Client: My target is a DUF1653 domain-containing protein from Clostridium pasteurianum: MYRYYRHFKGNWYVVRSIGRDTDTIKSKVAYQTLYSNTEKNIKEGDEFYRDYDEFIVETDKEKYPNAEQKYRFMNVEELKKQLGEERVKEMVNNELFGGR

My starting antibody Fv is: VH: DVKLVESGGGLVKLGGSLKLSCAASGFTDDGYMESWVRQTPEKRLELVAVIIQGLGFTYYPDTVKGRFTISRDNAQNTLYLQMSSLKSEDTALYYCARDDPNGYIGLEYWGQGTTLTVSS VL: DVVMTQTPLSLPVSLGDQASISCRSSQSLLSPNGQYRLHWYLQKPGQSPKLLIYKVSNRASGVPDRFSGSGSGTDFTLKISRVEAEDLGVYFCSQYAFNLSTFGGGTKLEIK

Folding the sequences together gives this model.
């Protein structure tokens, strides 16, 4: 099941799966970017893996006091609960579609 | 193999209503952007409705806003277009289409289309 | 709405010729994240449109390398280096940088 997630800096992803490493028993998140970043050599659709416990951490509000969302990555339903549907639609329009 | 099949087209009088369906099969993913795109008799392509799976947001151009409603039945994996207050300029071949499962790459999957003819 | 303007409307060619199709948008397609979601579709006679080029210059699966795309800002070009009979049909450009995709008016590639 694909789910849209927003990183607190405004980058969007699709989470493809959450699975367990058979050797370590740790859960991993497989996700793909919905953006490109030439400086970081990221192409839209690139696939990344991250430990689940790193994926669910809270945003560091001391380092990023203007961050709107509580967690570093949040899905759309979580974002709507925290920020309201109109704000999330604005984020999608500006960040996922590139504005206007 | 993946497949999109439109149905429900036909002949409708001015001011009438019609509901189109698009049955999807063979898709194992979700998170698609799903669209209704019409092709006019002049062969122009016009997007008339968008729904994004998982986000739940819908979008319409001003030409159909308030007259057309996109919806889906998640259990049957079926997309709908409810059309009302039909005008002669709505006469077209109506396609359903989906983006790539990685999102926003473009409309990779298209059905065969179903024809709406609006007559006086 | 973003208006997409294609030229020419009709492009007669001989097989083996190079073909070039222009697409211009009414506003910049550059998104805040540096992407151009400008796509090309080919509709062969009697068929549905098929994705040909995505994000300016990336060929869709199974598209031969004689197709290439380029451009930035508001000006984009599709080139076919050596036209073959299977390339005949109507080409559409489309922007997908906004929540409502819009299409160019089409360019019919046909034999002289």
């Amino acid at each position: 099941m694909y789910r849209y997630y927003r990183h607190f800096k405004g980058n969007w992803y699709v989470v493809r799966s959450i699975g367990r490493d058979t050797d370590t028993i740790k859960s991993k998140v497989a996700y793909q970017t919905l953006y490109s970043n030439t400086e970081k050599n990221i192409k839209e659709g690139d696939e990344f893996y991250r430990d689940y416990d790193e994926f669910i951490v809270e945003t560091d509000k001391e380092k990023y006091p203007n961050a709107e969302q509580k967690y570093r990555f949040m899905n759309v339903e979580e974002l709507k609960k925290q920020l309201g549907e109109e704000r999330v639609k604005e984020m999608v329009n500006n960040e996922l579609f590139g504005g206007r | 193999d993946v497949k999109l099949v439109e149905s429900g087209g036909g002949l409708v009088k001015l001011g009438g209503s019609l509901k189109l369906s698009c049955a999807a099969s063979g898709f194992t993913d979700d998170g698609y952007m799903e669209s209704w795109v019409r092709q006019t008799p002049e062969k122009r392509l016009e997007l008339v409705a968008v729904i994004i799976q998982g986000l739940g947001f819908t979008y319409y151009p001003d030409t159909v806003k308030g007259r057309f409603t996109i919806s889906r039945d998640n259990a049957q994996n079926t997309l709908y277009l409810q059309m009302s207050s039909l005008k002669s300029e709505d006469t077209a071949l109506y396609y359903c289409a989906r983006d790539d499962p990685n999102g926003y790459i473009g409309l990779e999957y298209w059905g065969q289309g179903t024809t709406l003819t609006v007559s006086s | 709405d973003v208006v997409m303007t294609q030229t020419p409307l009709s492009l007669p060619v001989s097989l083996g010729d190079q073909a070039s199709i222009s697409c211009r948008s009414s506003q910049s397609l550059l998104s805040p994240n540096g992407q151009y979601r400008l796509h090309w579709y080919l509709q062969k006679p009697g068929q549905s449109p098929k994705l040909l080029i995505y994000k300016v210059s990336n060929r869709a699966s199974g598209v031969p390398d004689r197709f290439s795309g380029s451009g930035s800002g508001t000006d984009f070009t599709l080139k076919i280096s050596r036209v073959e009979a299977e390339d005949l049909g109507v080409y559409f450009c489309s922007q997908y940088a906004f929540n409502l995709s819009t299409f160019g008016g089409g360019t019919k590639l046909e034999i002289k």

How does it sit?

Consultant: Numbering sequentially along each chain, heavy Ile52, Leu55, Phe57 and Tyr59 cover target Tyr4 and a helical surface including Lys80, Lys89 and Val92. Heavy Met33 and light Asn99 meet target Phe97. All structures and binding effects here are computed, not measured, and may be mistaken.

Client: Heavy Tyr104 lies against target Leu34 and Leu96, light Arg37 forms a salt bridge with Glu44, and light Asn99 touches Phe97. Is binding worse after heavy Tyr104Pro + light Arg37Lys + light Asn99Tyr?

Consultant: Yes, it is predicted to be worse. No reliable pose emerges, so the cause is unclear. The start remains our reference, the best design so far.

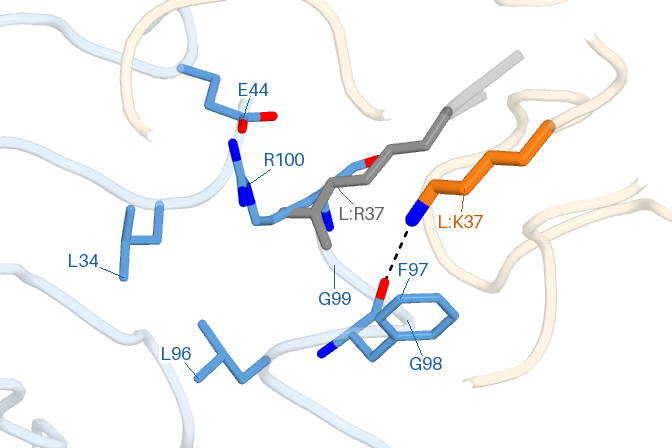
Light Arg37Lys near target Glu44 and Phe97, with old side chains gray, new ones orange and target residues blue. Throughout, dashed lines are the polar contacts of just the one model drawn; the text goes by what most predictions agree on, which may be fewer bonds.

Client: Heavy Met33 meets target Phe97, light Ser31 has no steady partner, and light Lys55 grazes Glu44. I'm curious whether heavy Met33Leu + light Ser31Glu + light Lys55His holds the target more firmly.

Consultant: No, far less firmly in the prediction. The pose is too uncertain to single out a swap.

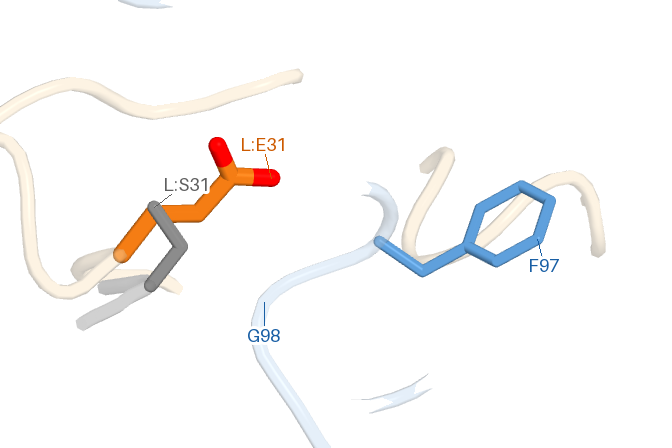
Light Ser31Glu, laid onto the earlier pose, near target Phe97 and Gly98.

Client: I'm planning heavy Thr58Val + light Phe98Gly + light Asn99Val. The old residues respectively brush target Lys89, rest on Arg100 and touch Phe97. What happens?

Consultant: Predicted binding increases, making this the reference. Heavy Val58 gains a backbone hydrogen bond to target Lys89. Light Val99 keeps the Phe97 contact and Gly98 grazes that ring, while heavy Tyr59 leaves it. Nonpolar valine plausibly suits the ring, but the swaps share the credit.

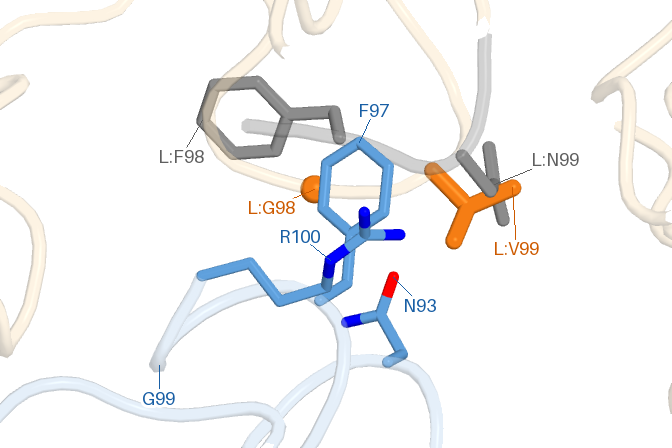
Light Asn99Val + Phe98Gly near target Asn93, Phe97 and Arg100.

Client: Heavy Pro101 has no steady contact. Up, down or flat for Pro101Arg?

Consultant: Flat, as modelled, so the reference stays. The arginine only skims target Glu44 and Gly45, probably too loosely for its charge to help.

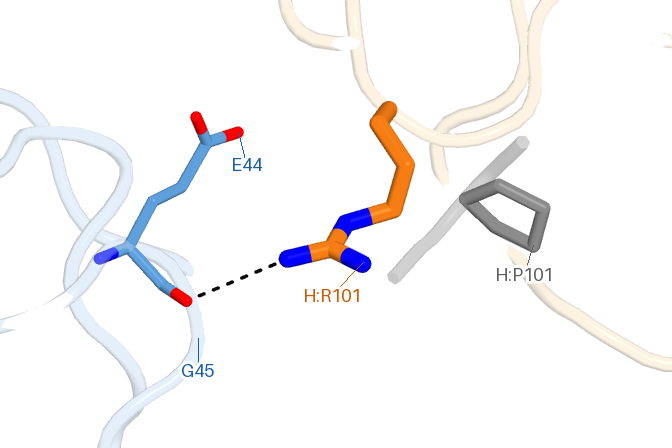
Heavy Pro101Arg near target Glu44 and Gly45, with the old binder laid onto the new pose.

Client: Heavy Tyr59 leans on target Lys89, light Tyr96 has no regular partner, and light Gly98 grazes Phe97. Does heavy Tyr59Met + light Tyr96Arg + light Gly98Asp strengthen binding?

Consultant: No, predicted binding weakens sharply. Met59 still meets target Lys89, Arg96 finds no partner, and Asp98 brushes Asn93. Two poorly paired charges may be costly, though the contacts leave that unsettled.

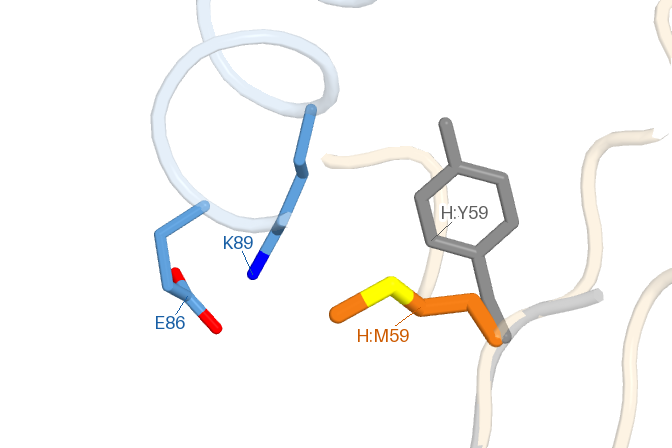
Heavy Tyr59Met near target Glu86 and Lys89, with the old binder laid onto the new pose.

Client: Heavy Gly56 just reaches target Lys80. Is Gly56Glu a worse binder than the reference?

Consultant: Yes, it is expected to bind worse. It forms a salt bridge with target Lys80 but sits near negative Glu77. The pose shifts, and heavy Leu55 loses its backbone bond to Lys80. Repulsion and lost glycine flexibility may outweigh the bridge.

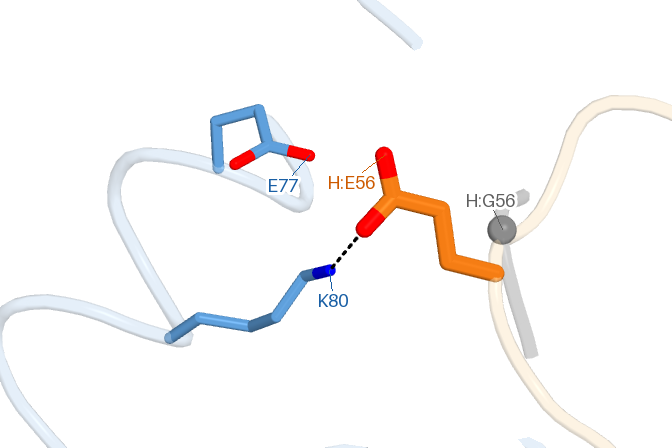
Heavy Gly56Glu near target Glu77 and Lys80.

Client: Light Val99 rests on target Phe97, and light Leu100 lacks a steady contact. Would light Val99Gln + Leu100Pro leave the target bound more firmly?

Consultant: No, less firmly, by the prediction. Gln99 keeps the Phe97 contact and Pro100 gains none. Heavy Phe57 trades target Lys80 and Val88 for Phe97, and heavy Leu55 loses its Lys80 bond, suggesting a loosened hold on the helices.

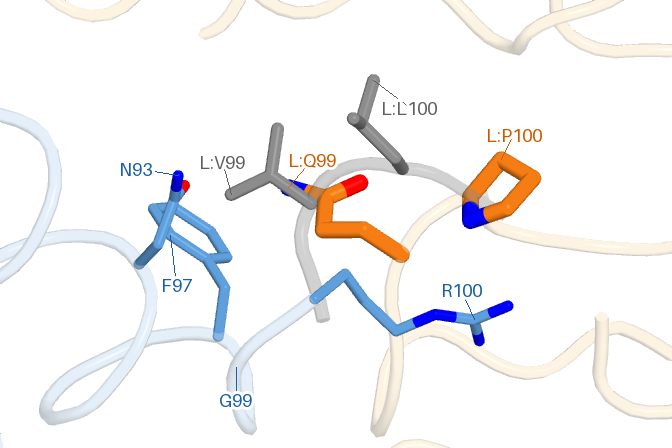
Light Val99Gln + Leu100Pro near target Asn93, Phe97 and Arg100.

Client: Suppose I introduce heavy Tyr59Phe + light Arg37Gly + light Gly98His. Tyr59 lies along target Lys89, and the other two skim Phe97. What happens?

Consultant: Computed binding decreases, and the pose moves. Phe59 retains target Lys89, Gly37 has no steady contact, and His98 grazes Asn93 and Phe97. Losing the hydroxyl or the arginine could matter, but neither is isolated.

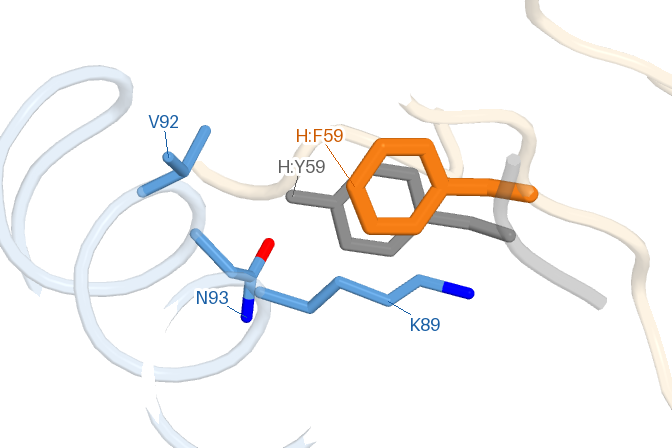
Heavy Tyr59Phe near target Lys89, Val92 and Asn93.

Client: Heavy Val58 has its backbone bond to target Lys89, while light Ser31 lacks a partner. Up, down or flat for heavy Val58Pro + light Ser31Gly?

Consultant: Far down, in the prediction. Pro58 loses that bond and Gly31 stays unpaired. Proline has no backbone NH to donate, a likely cause, although the glycine may contribute.

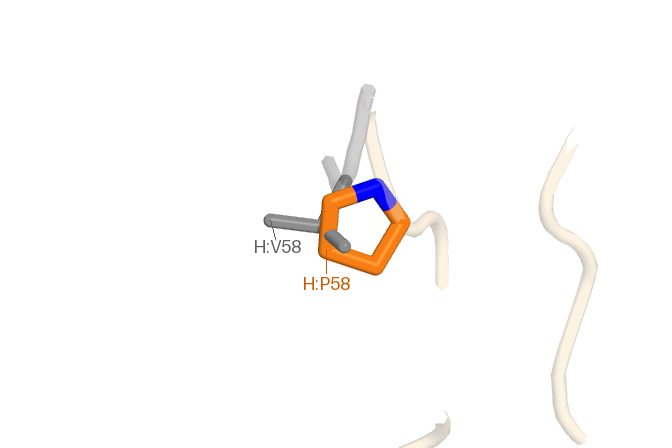
Heavy Val58Pro, with no target residue close enough to draw.

Client: Heavy Phe57 contacts target Lys80, Val88, Lys89 and Val92, and heavy Ile105 nothing consistently. Does heavy Phe57Leu + Ile105Leu bring stronger binding?

Consultant: Yes, stronger binding is predicted, and this becomes the reference. Leu57 exchanges target Val88 for Glu85, Leu105 reaches Phe97, and heavy Gly56 gains a backbone bond to Lys80. The smaller Leu57 may let its loop settle closer, though either swap could be responsible.

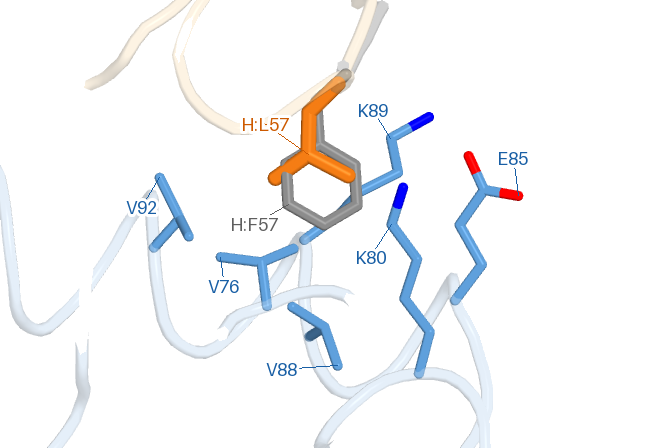
Heavy Phe57Leu among target Lys80, Glu85, Val88, Lys89 and Val92.

Client: Heavy Leu55 covers target Tyr4, Val76 and Val92, heavy Val58 bonds to Lys89, and light Arg37 now hydrogen-bonds to the backbone of Phe97 and Arg100. Is binding worse after heavy Leu55Glu + heavy Val58Ile + light Arg37Met?

Consultant: Yes, it is modelled as far worse, with no dependable pose. I suspect the charge on a hydrophobic patch, or methionine's inability to replace arginine's bonds.

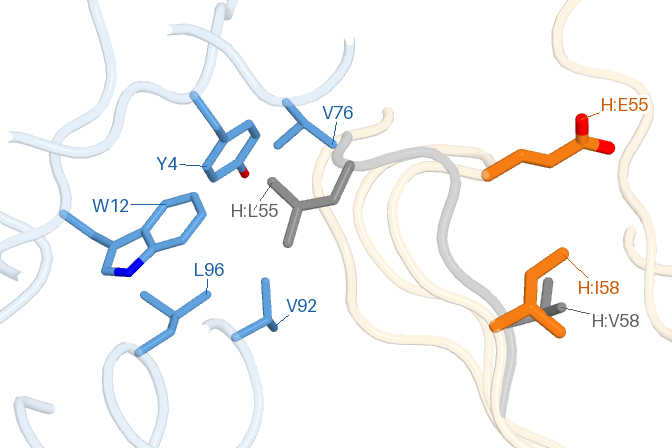
Heavy Leu55Glu + Val58Ile, laid onto the earlier pose, near target Tyr4, Val76 and Val92.

Client: Heavy Tyr32 touches target Tyr4, heavy Leu57 spans Lys80, Glu85, Lys89 and Val92, and light Ala97 grazes Phe97. I wonder whether heavy Tyr32Leu + heavy Leu57Thr + light Ala97Val grips more firmly.

Consultant: No, the predicted grip is weaker. The pose shifts, with Leu32 meeting target Tyr4 and Phe97, and Val97 meeting Arg100. Thr57 keeps only Lys89, so threonine may be too short there. Heavy Gly56 and light Val99 also lose backbone bonds.

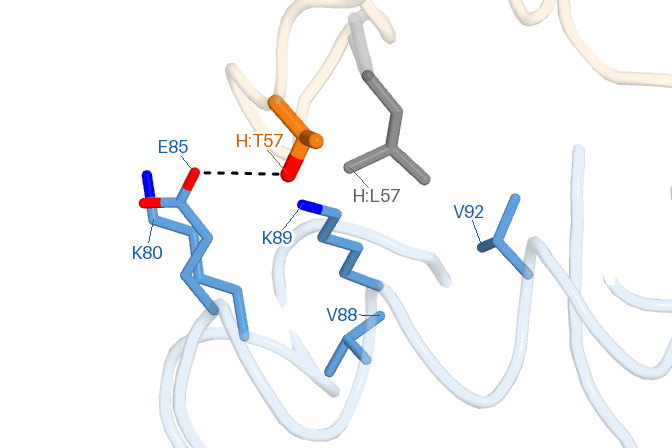
Heavy Leu57Thr near target Lys80, Glu85, Lys89 and Val92.

Client: Heavy Gly54 lightly touches target Tyr4. What happens with Gly54Glu?

Consultant: Predicted binding increases, giving a new reference. Glu54 lies against target Tyr4, hydrogen-bonds to it, and makes a backbone-to-backbone bond with Met1. A side chain here probably fills space that glycine leaves empty.

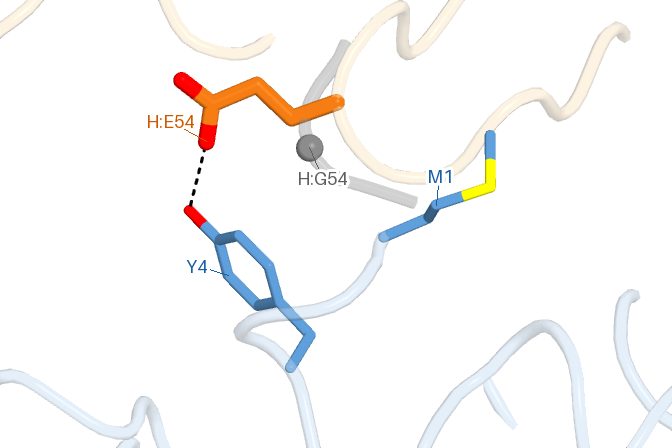
Heavy Gly54Glu near target Met1 and Tyr4.

Client: Heavy Tyr59 rests on target Lys89 and bonds to its backbone, while light Ser31 skims Gly98. Up, down or flat for heavy Tyr59Trp + light Ser31Pro?

Consultant: Down, as computed. Trp59 contacts target Lys89 and Val92 without that bond, Pro31 sits against Gly98, and light Val99 loses its packing against Asn93. The added bulk apparently fails to repay those losses.

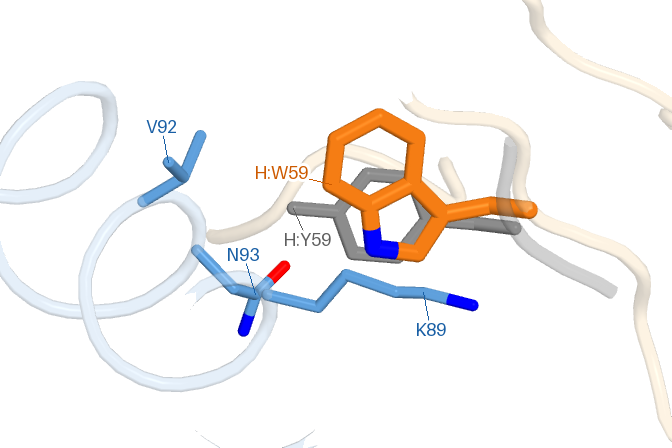
Heavy Tyr59Trp near target Lys89, Val92 and Asn93.

Client: Heavy Ile52 grazes target Val92. Heavy Leu55 covers Tyr4 and Val92, with a backbone bond to Lys80. Does heavy Ile52Leu + Leu55Asn strengthen binding?

Consultant: No, expected binding weakens greatly. Leu52 still grazes target Val92, while Asn55 keeps the Lys80 bond but exchanges Tyr4 and Val92 for Val76. The pose shifts, and heavy Glu54 and Gly56 lose their hydrogen bonds. A polar amide probably suits this greasy patch poorly.

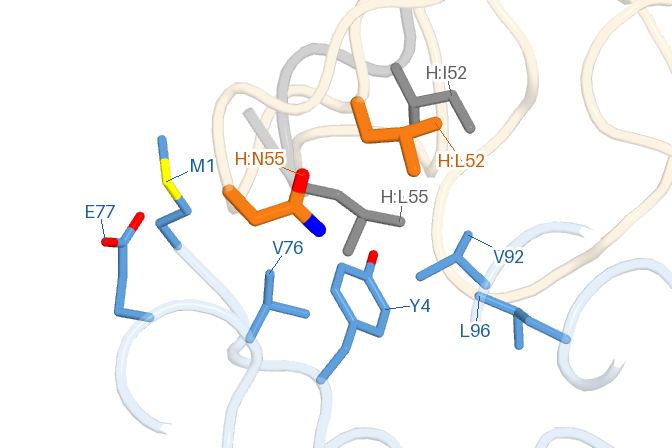
Heavy Leu55Asn + Ile52Leu near target Tyr4, Val76 and Val92.

Client: Heavy Asp29 has no steady contact, and heavy Glu54 bonds to target Met1 and Tyr4. Is binding worse after heavy Asp29Gly + Glu54Ser?

Consultant: No, it is predicted to be about the same, and the reference stands. Gly29 stays unpaired. Ser54 loses those bonds, as heavy Leu55 does its bond to target Lys80, yet serine still rests on Tyr4. That packing may matter more than glutamate's charge.

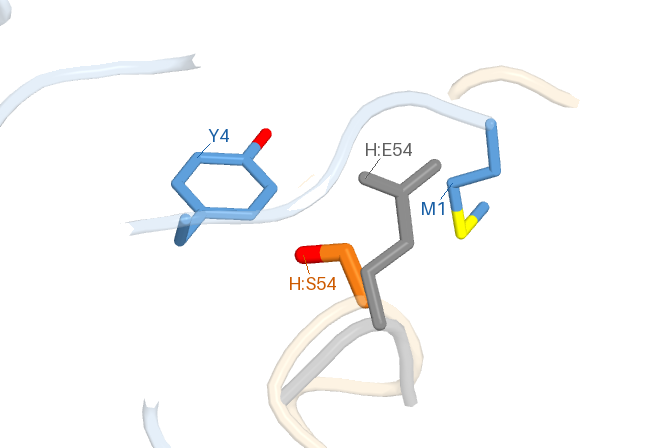
Heavy Glu54Ser near target Met1 and Tyr4.

Client: With heavy Glu54 bonded to target Met1 and Tyr4, and heavy Val58 and Tyr59 to Lys89, would heavy Glu54Leu + Val58Gln + Tyr59Asp hold more firmly?

Consultant: No, far less firmly, in the prediction. No trustworthy pose remains, so I cannot apportion the loss among three altered anchors.

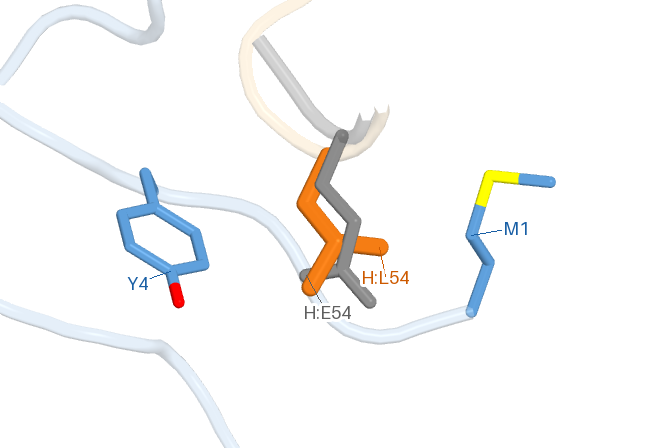
Heavy Glu54Leu near target Met1 and Tyr4.

Client: Which design comes out best?

Consultant: The one carrying heavy Gly54Glu + Phe57Leu + Thr58Val + Ile105Leu and light Phe98Gly + Asn99Val. It is predicted to bind far better than the start, with a confidently modelled interface: VH: DVKLVESGGGLVKLGGSLKLSCAASGFTDDGYMESWVRQTPEKRLELVAVIIQELGLVYYPDTVKGRFTISRDNAQNTLYLQMSSLKSEDTALYYCARDDPNGYLGLEYWGQGTTLTVSS VL: DVVMTQTPLSLPVSLGDQASISCRSSQSLLSPNGQYRLHWYLQKPGQSPKLLIYKVSNRASGVPDRFSGSGSGTDFTLKISRVEAEDLGVYFCSQYAGVLSTFGGGTKLEIK

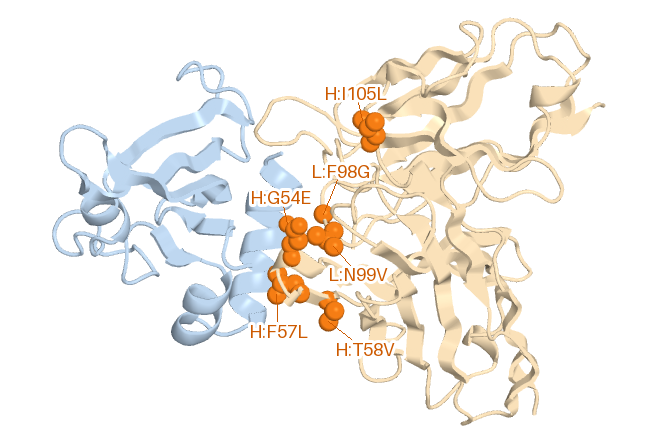
The final complex, target pale blue and binder pale orange, with side chains that differ from the start as orange spheres.

Client: What does this target want?

Consultant: The predictions favor a close-fitting heavy 54–59 loop. That means glutamate or perhaps serine at 54 against target Tyr4, leucines at 55 and 57 over Val92, glycine at 56 beside Lys80, and Val58 and Tyr59 hydrogen-bonding to Lys89. They also favor surrounding target Phe97 with heavy Tyr32 and Met33 and light Tyr96 and Val99, while light Arg37 bonds to the target's backbone.

They argue against glutamate at heavy 56, even with its salt bridge. More tentatively, because these swaps come in combinations, avoid polar residues at heavy 55 or 57, proline at heavy 58, and replacing heavy Tyr59 or light Arg37.